Editing a nanobody against a Paraburkholderia response regulator

The target was a response regulator transcription factor from Paraburkholderia, possibly a single domain of it: MKGGAVDFLIKPFDEDVLMRAVDAALARAHVLRKEAQGAAALQALYQSLTPREQELLPLLASGLSNKQAAAVLGITEYTVQVHRGHVMIKMQADSFATLVKKASKLQLERSSTTTFDV

The starting nanobody, numbered sequentially along its chain rather than by an antibody scheme, was: QVQLQESGGGLVQPGGSLRLSCAASGFSIRYIAMGWFRQAPGKEREFVAASDWFRGSTNYADSVKGRFTISTDNAKNTVYLQMNSLNSGDTAVYYCAAGPATRRLQSSPSEYTYWGQGTQVTVSS

Predicted complex (target, then binder):
């Protein structure tokens, strides 16, 4: 990726070369903005979960059954089923595969923006 | 169905190194808090290291900081504990554990639901 290239195309240039450079820069900016909007939207969905729902999301994405997730959280299987329903709705996931995909995206974004140490 | 199997323990001289492995089945370690604990004879089980890659947290007991490193291989669904500069105080049975992804409780054994059978590490002069 070449940052700042547009600034160097101002003088004295063929009008066609300048317009192509401007068009390329605008297209790149549009793609980056769409990616940032998608990431922010996903983070907002995650933040709309209650603390318990936030704990449940990765357990489900890990492949644990409702019974196993219930054991991990120290709650009933029925309560997990209720929380799972809320997680699916709030995360706007119409399938388990979509939920796992969104969980994977959240993990990558956290890795790229935040590093936790002891 | 959920299983954790430790390996890599053994006898080692002071100053030596060992690498422990914990192979997990029945779930993906990518989204679960994974921990290492140890227990010497006559003592309570003590925290060694934990990692929660979903929340981006890694933590070590003060007694092992700088000497031990927790890591993962997601393709093998395996967690590792690299132990360097071993001393007699590191002699113990080492356990792998899995629990909910929570930063503030990674060091408590009560936060972990699934446990391996343990692997013996002995550091003797």
């Amino acid at each position: 990726m070449k940052g700042g290239a547009v600034d160097f195309l101002i003088k004295p240039f063929d009008e066609d070369v300048l317009m192509r450079a401007v068009d390329a820069a605008l297209a790149r900016a549009h793609v980056l903005r769409k990616e940032a909007q998608g990431a922010a939207a996903l983070q907002a969905l995650y933040q709309s979960l209650t603390p318990r729902e936030q704990e449940l999301l990765p357990l489900l994405a890990s492949g644990l059954s409702n019974k196993q997730a219930a054991a991990v959280l120290g709650i009933t299987e029925y309560t997990v089923q209720v929380h799972r329903g809320h997680v699916m709705i709030k995360m706007q996931a119409d399938s388990f595969a979509t939920l796992v995909k969104k969980a994977s995206k959240l993990q990558l974004e956290r890795s790229s923006t935040t590093t936790f140490d002891v | 169905q959920v299983q954790l199997q430790e390996s890599g323990g053994g006898l080692v001289q002071p100053g030596g190194s060992l690498r422990l492995s914990c192979a997990a089945s029945g779930f993906s370690i990518r989204y679960i808090a994974m921990g290492w604990f140890r227990q010497a004879p006559g003592k309570e089980r003590e925290f060694v290291a934990a990692s929660d890659w979903f929340r981006g947290s890694t933590n070590y007991a003060d007694s092992v900081k700088g000497r031990f490193t927790i890591s993962t291989d997601n393709a093998k669904n395996t967690v590792y504990l690299q132990m360097n500069s071993l001393n007699s105080g590191d002699t113990a049975v080492y356990y792998c554990a899995a629990g909910p992804a929570t930063r503030r409780l990674q060091s408590s054994p009560s936060e972990y639901t699934y446990w391996g059978q343990g692997t013996q590490v002995t550091v003797s002069s």

All structures and binding outcomes described here were predicted by computer, not measured.

Round 1 made the edit Ala101→Gly in the nanobody's CDR3, and predicted affinity increased. The alanine had only grazed the target's Pro58, and glycine made no lasting contact. Elsewhere, the nanobody's Phe54 traded the target's Gln107 for Leu106, a more hydrophobic partner. Removing a methyl group may have let the loops settle differently. The edit was kept, and this design became the baseline, the best so far and the starting point for further edits.

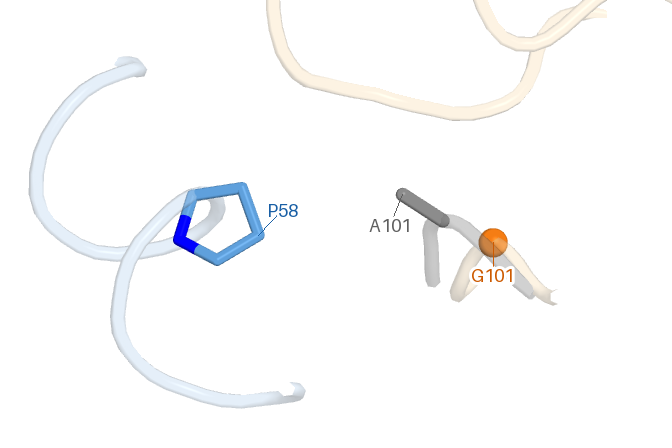
Ala101→Gly beside the target's Pro58, with the old side chain in gray, the new one in orange and target residues in blue. These views use one predicted model apiece and draw its polar contacts as dashes; a bond that most other predictions lack is treated as absent in the text.

In round 2, Tyr31→Leu in CDR1 was expected to reduce affinity, so the baseline stood. Tyrosine had lain against the target's Pro58, Ala61, Ser62 and Ala103. Leucine reached the same residues except Ala103, and both it and Phe54 picked up the target's Gln107. A flat aromatic ring probably covered this patch of small side chains better than a branched one could.

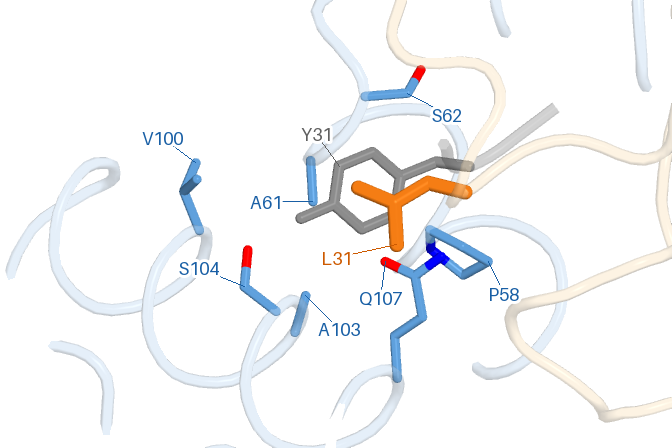
Tyr31→Leu among the target's Pro58, Ala61, Ser62, Ala103 and Gln107.

Round 3 tried Phe27→Ala, also in CDR1. The modelled interface deteriorated, and the edit was dropped. Phenylalanine had rested on the target's Ser62 and Leu64, which alanine could hardly reach. The nanobody's Ile32 also lost its hold on the target's Leu59 and Ser62, suggesting that the ring helped seat the rest of the loop.

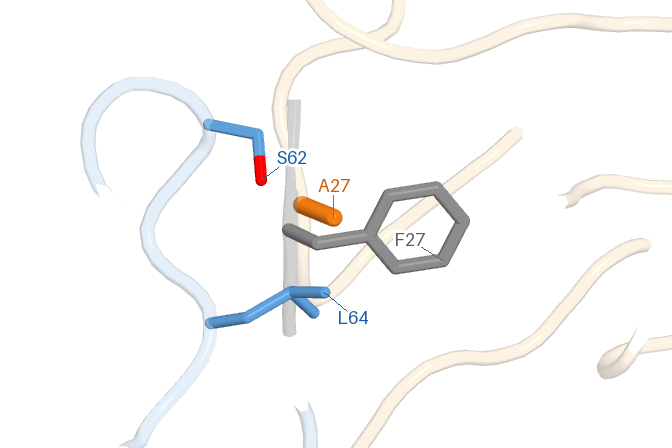
Phe27→Ala next to the target's Ser62 and Leu64.

With Phe54→Asp in CDR2, round 4 saw predicted affinity decrease sharply, and phenylalanine stayed. Its ring had nestled among the target's Tyr46, Pro58, Ala103 and Leu106, whereas the aspartate variant could not be placed reliably on the target. A carboxylate is costly to strip of water, and this largely hydrophobic site probably offered little in return.

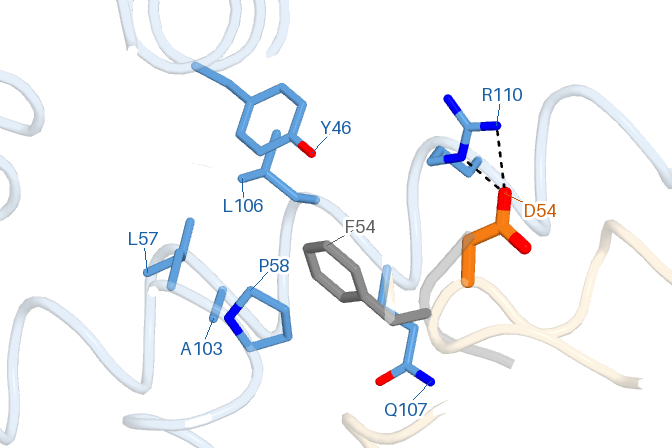
Phe54→Asp at the site formed by the target's Tyr46, Pro58, Ala103 and Leu106.

Round 5 introduced Tyr114→Ser in CDR3, which was expected to reduce affinity and was not kept. Tyrosine had leaned on the target's Val72, but serine found no steady partner. The nanobody's Thr113 also came away from Val72, and its Phe27 from the target's Ser62. The large ring may therefore have supported the fit beyond its own contact.

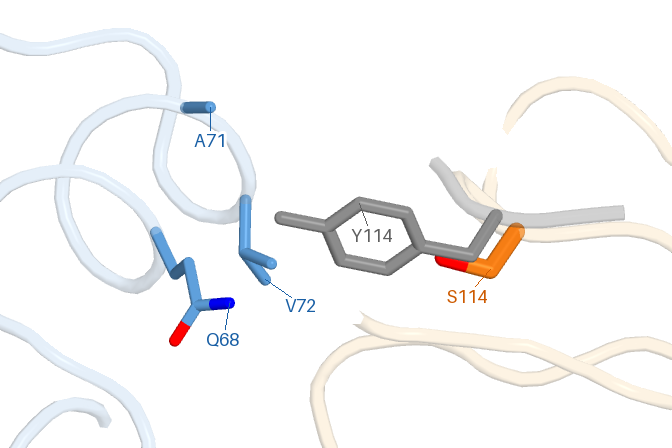
Tyr114→Ser near the target's Gln68, Ala71 and Val72.

In round 6, Trp53→Gly in CDR2 improved the modelled interface. Tryptophan had been linked to the target's Gln107 by a backbone hydrogen bond, while glycine had no persistent contact, so the contacts did not explain the gain. Possibly a smaller, more flexible residue let the neighbouring Phe54 sit more comfortably. Gly53 joined Gly101 in the baseline.

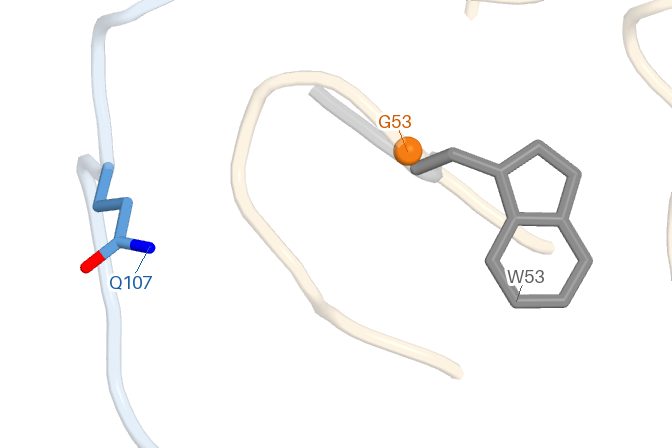
Trp53→Gly beside the target's Gln107.

Round 7 tested Thr113→Asp in CDR3. Predicted affinity decreased steeply, leaving the baseline as it was. Threonine had sat against the target's Ala71 and Val72, and with aspartate no dependable binding arrangement emerged. A charge beside these nonpolar side chains was plausibly unfavorable, although the loss of something particular to threonine could also have been responsible.

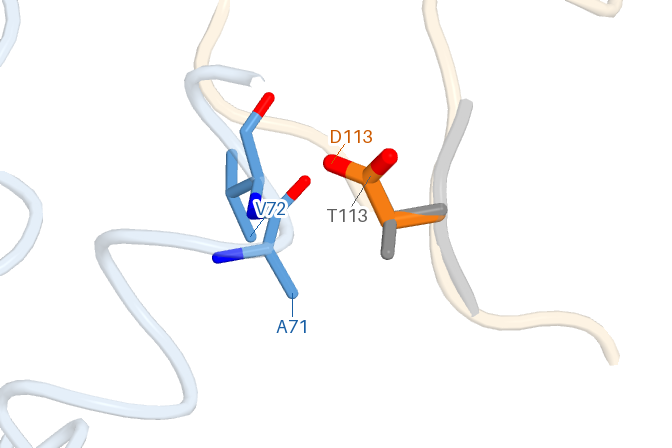
Thr113→Asp laid onto the earlier design's pose, with the target's Ala71 and Val72.

Round 8 applied Phe54→Asp to the baseline that now carried Gly53. The modelled interface again deteriorated greatly, and the edit was discarded. Phenylalanine had still occupied the site lined by the target's Tyr46, Pro58, Ala103 and Leu106, and the variant's position was once more uncertain. A glycine next door evidently did not make a short, charged side chain acceptable here.

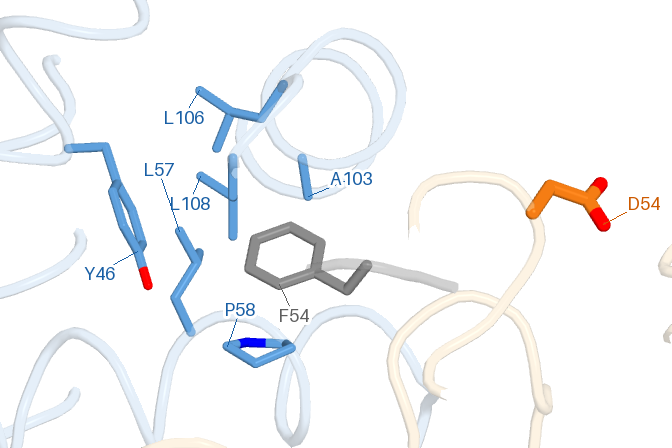
Phe54→Asp laid onto the earlier design's pose, among the target's Tyr46, Leu57, Pro58, Ala103 and Leu106.

In round 9, Pro100→Gly in CDR3 left predicted affinity essentially unchanged. Proline's contact with the target's Val72 disappeared, as did that of the nanobody's Tyr114. These contacts apparently contributed little by themselves, or the added flexibility made up for them. With nothing gained, the baseline retained proline.

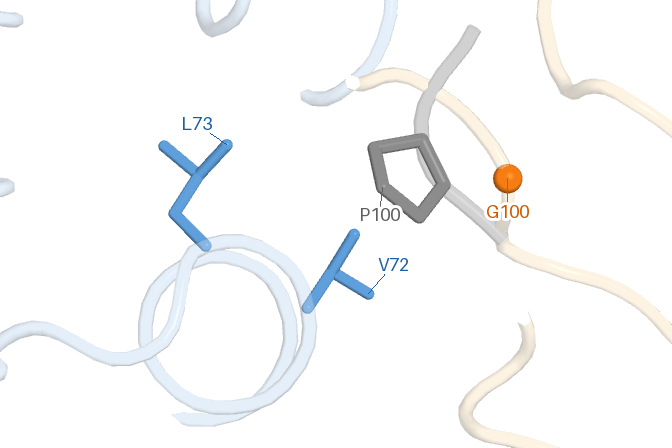
Pro100→Gly near the target's Val72 and Leu73.

Thr113→Ile, the edit in round 10, was expected to reduce affinity substantially and was set aside. Where threonine had met the target's Ala71 and Val72, isoleucine left the nanobody without a well-defined placement. A hydrophobic side chain might seem a natural match for those residues, but it fared poorly, as aspartate had. Charge alone thus could not account for this position's sensitivity.

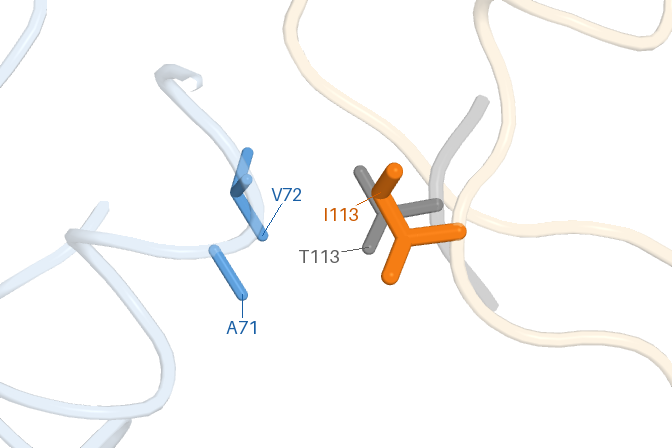
Thr113→Ile against the target's Ala71 and Val72.

Round 11 made the edit Tyr114→Ile. The modelled interface deteriorated markedly, and tyrosine was retained. Isoleucine still touched the target's Val72, and new contacts even appeared: the nanobody's Val2, Tyr31 and Phe54 reached the target's Gln68, Gln107 and Leu57, respectively. The contacts therefore gave no clear reason for the loss. Together with the serine result, it suggested that tyrosine's shape mattered, perhaps in supporting CDR3.

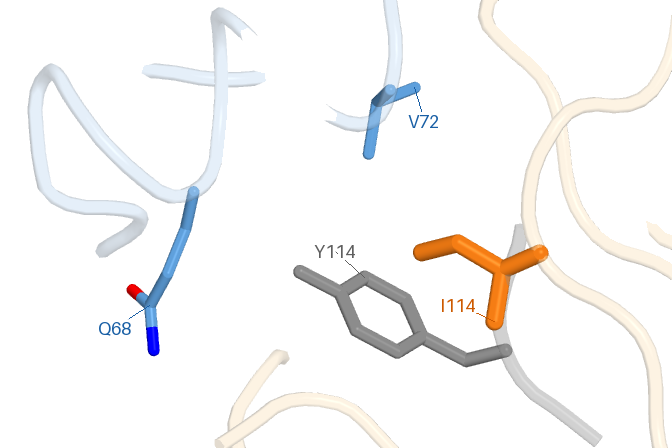
Tyr114→Ile beside the target's Gln68 and Val72.

In round 12, Phe54→Leu brought a large decrease in predicted affinity and was not adopted. Phenylalanine's packing against the target's Tyr46, Pro58, Ala103 and Leu106 gave way to a complex that could not be modelled with any certainty. Since leucine is also hydrophobic, the site appeared to need more than a greasy side chain, probably the reach and flat face of a ring.

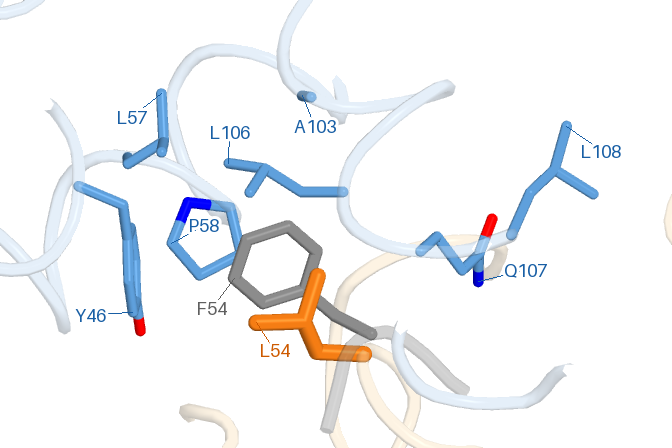
Phe54→Leu surrounded by the target's Tyr46, Pro58, Ala103, Leu106 and Gln107.

Round 13 tried Thr113→Val, which was expected to reduce affinity greatly, so threonine remained. Valine kept the contact with the target's Val72 but lost Ala71, and the nanobody's Tyr114 slipped off Val72. Valine is nearly the same shape as threonine, with a methyl in place of the hydroxyl. All three replacements lacked that hydroxyl, which pointed to a role for it, perhaps in shaping the loop, since it showed no hydrogen bond to the target.

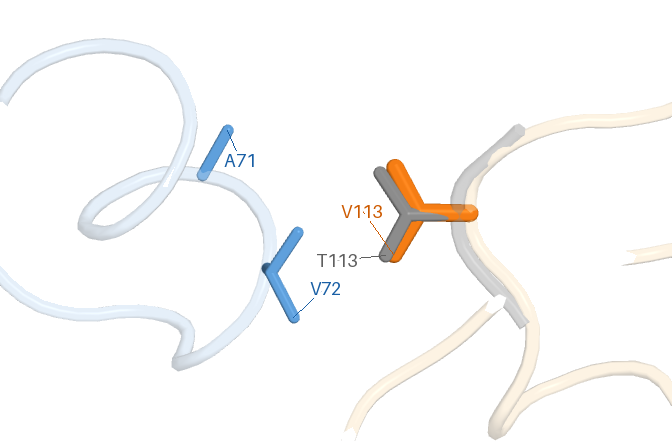
Thr113→Val next to the target's Ala71 and Val72.

With Ser28→Asp in CDR1, round 14 saw predicted affinity increase strongly. Like serine, aspartate rested against the target's Ser62 and formed a hydrogen bond with it, backbone to backbone. The differences lay elsewhere: the nanobody's Tyr31 gained the target's Gln107, and Phe54 gained a backbone hydrogen bond to Arg110 while losing Ala103. The carboxylate may have steadied CDR1 or contributed favorable electrostatics, though no salt bridge to the target appeared. Asp28 was carried into the baseline alongside Gly53 and Gly101.

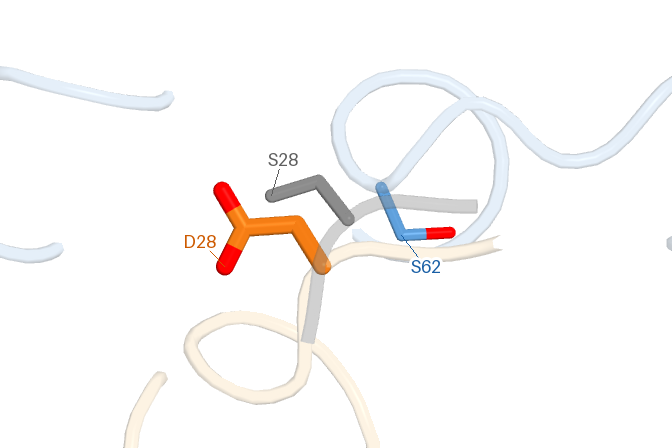
Ser28→Asp beside the target's Ser62.

Round 15 repeated Phe54→Leu on this baseline. The modelled interface deteriorated severely, and the edit was rejected. Phenylalanine had contacted the target's Tyr46, Pro58, Leu106 and Gln107, with its backbone bonded to Arg110. Leucine held only Tyr46 and Pro58, and the nanobody's Tyr31 lost Gln107 as well. The smaller side chain seemed unable to bridge the site, consistent with its earlier result.

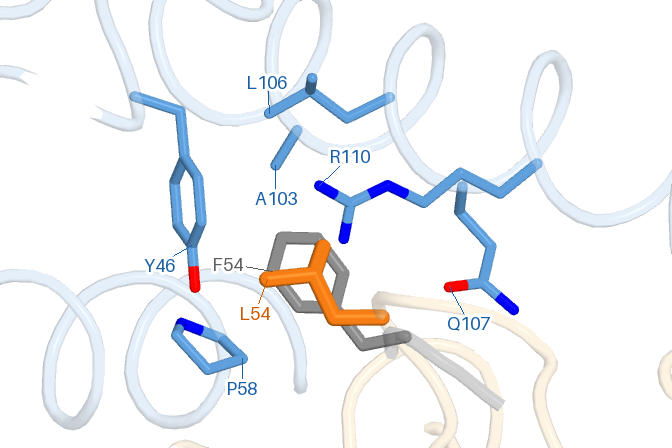
Phe54→Leu with the target's Tyr46, Pro58, Leu106, Gln107 and Arg110.

In round 16, Tyr31→Asn decreased predicted affinity by a wide margin, and the baseline held. Tyrosine had spread across the target's Pro58, Ala61, Ser62, Ala103, Ser104 and Gln107, of which asparagine reached only Pro58 and Ser62. The nanobody's Arg30 also lost Gln107, and Phe54 lost its bond to Arg110 while regaining Ala103. As with leucine, the likely shortcoming was the absence of a broad ring spanning both stretches of the target.

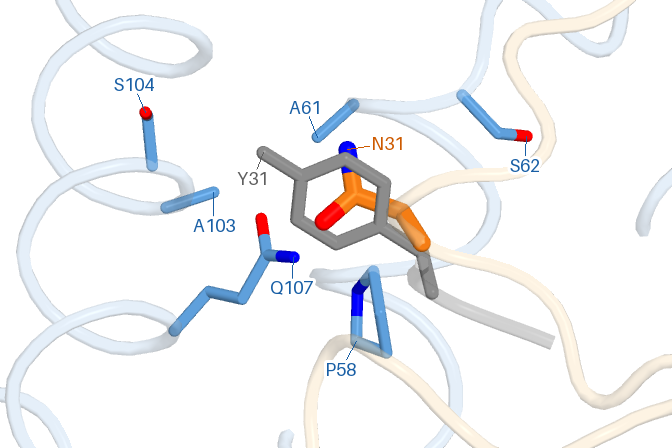
Tyr31→Asn facing the target's Pro58, Ala61, Ser62, Ala103, Ser104 and Gln107.

Round 17 introduced Asp28→Thr, which was expected to reduce affinity considerably, and aspartate was kept. Threonine preserved both the packing and the backbone hydrogen bond with the target's Ser62, and the nanobody's Arg30 even gained hydrogen bonds to the target's Gln107. The contacts did not account for the decline. Because serine and threonine both fell well short of aspartate, the advantage probably came from the carboxylate itself.

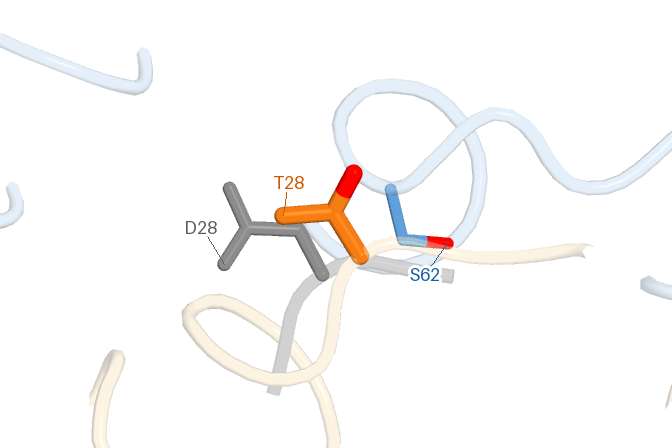
Asp28→Thr next to the target's Ser62.

The best design overall carried Ser28→Asp + Trp53→Gly + Ala101→Gly. Its predicted affinity was far higher than that of the starting nanobody, and its interface was modelled with confidence.

Its sequence was: QVQLQESGGGLVQPGGSLRLSCAASGFDIRYIAMGWFRQAPGKEREFVAASDGFRGSTNYADSVKGRFTISTDNAKNTVYLQMNSLNSGDTAVYYCAAGPGTRRLQSSPSEYTYWGQGTQVTVSS

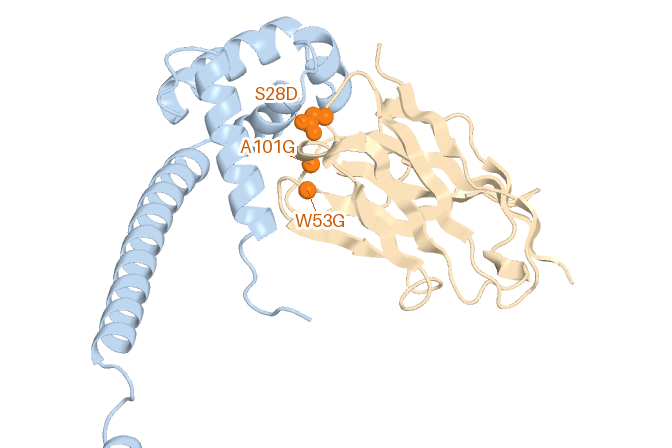
The whole final complex, with the target in pale blue, the nanobody in pale orange and the side chains that differ from the start as orange spheres.

For this target, the predictions favored aromatic side chains at the core of the binder's interface. Phe54 filled the site around the target's Tyr46, Pro58, Leu106 and Gln107, while Tyr31 spanned the surface from Pro58, Ala61 and Ser62 to Ala103, Ser104 and Gln107. Phe27 covered the target's Ser62 and Leu64. Beside these rings, the binder's Ile32 met the target's Leu59 and Ser62, and its Arg30 met Gln107, though neither was edited.

Around that core, the predictions favored aspartate at binder position 28 and glycine at 53 and 101, where the original side chains had offered little direct packing. Near the target's Val72, they favored threonine at binder position 113 and tyrosine at 114, even though that tyrosine had no steady target contact in the final model. Position 100 accepted proline or glycine about equally.

The changes to avoid, by these predictions, were shrinking the binder's aromatic residues at 27, 31, 54 and 114, putting a negative charge at 54 or 113, and swapping Thr113 for a purely hydrophobic residue. Extra contacts were an unreliable guide, since some variants gained them while their predicted affinity fell.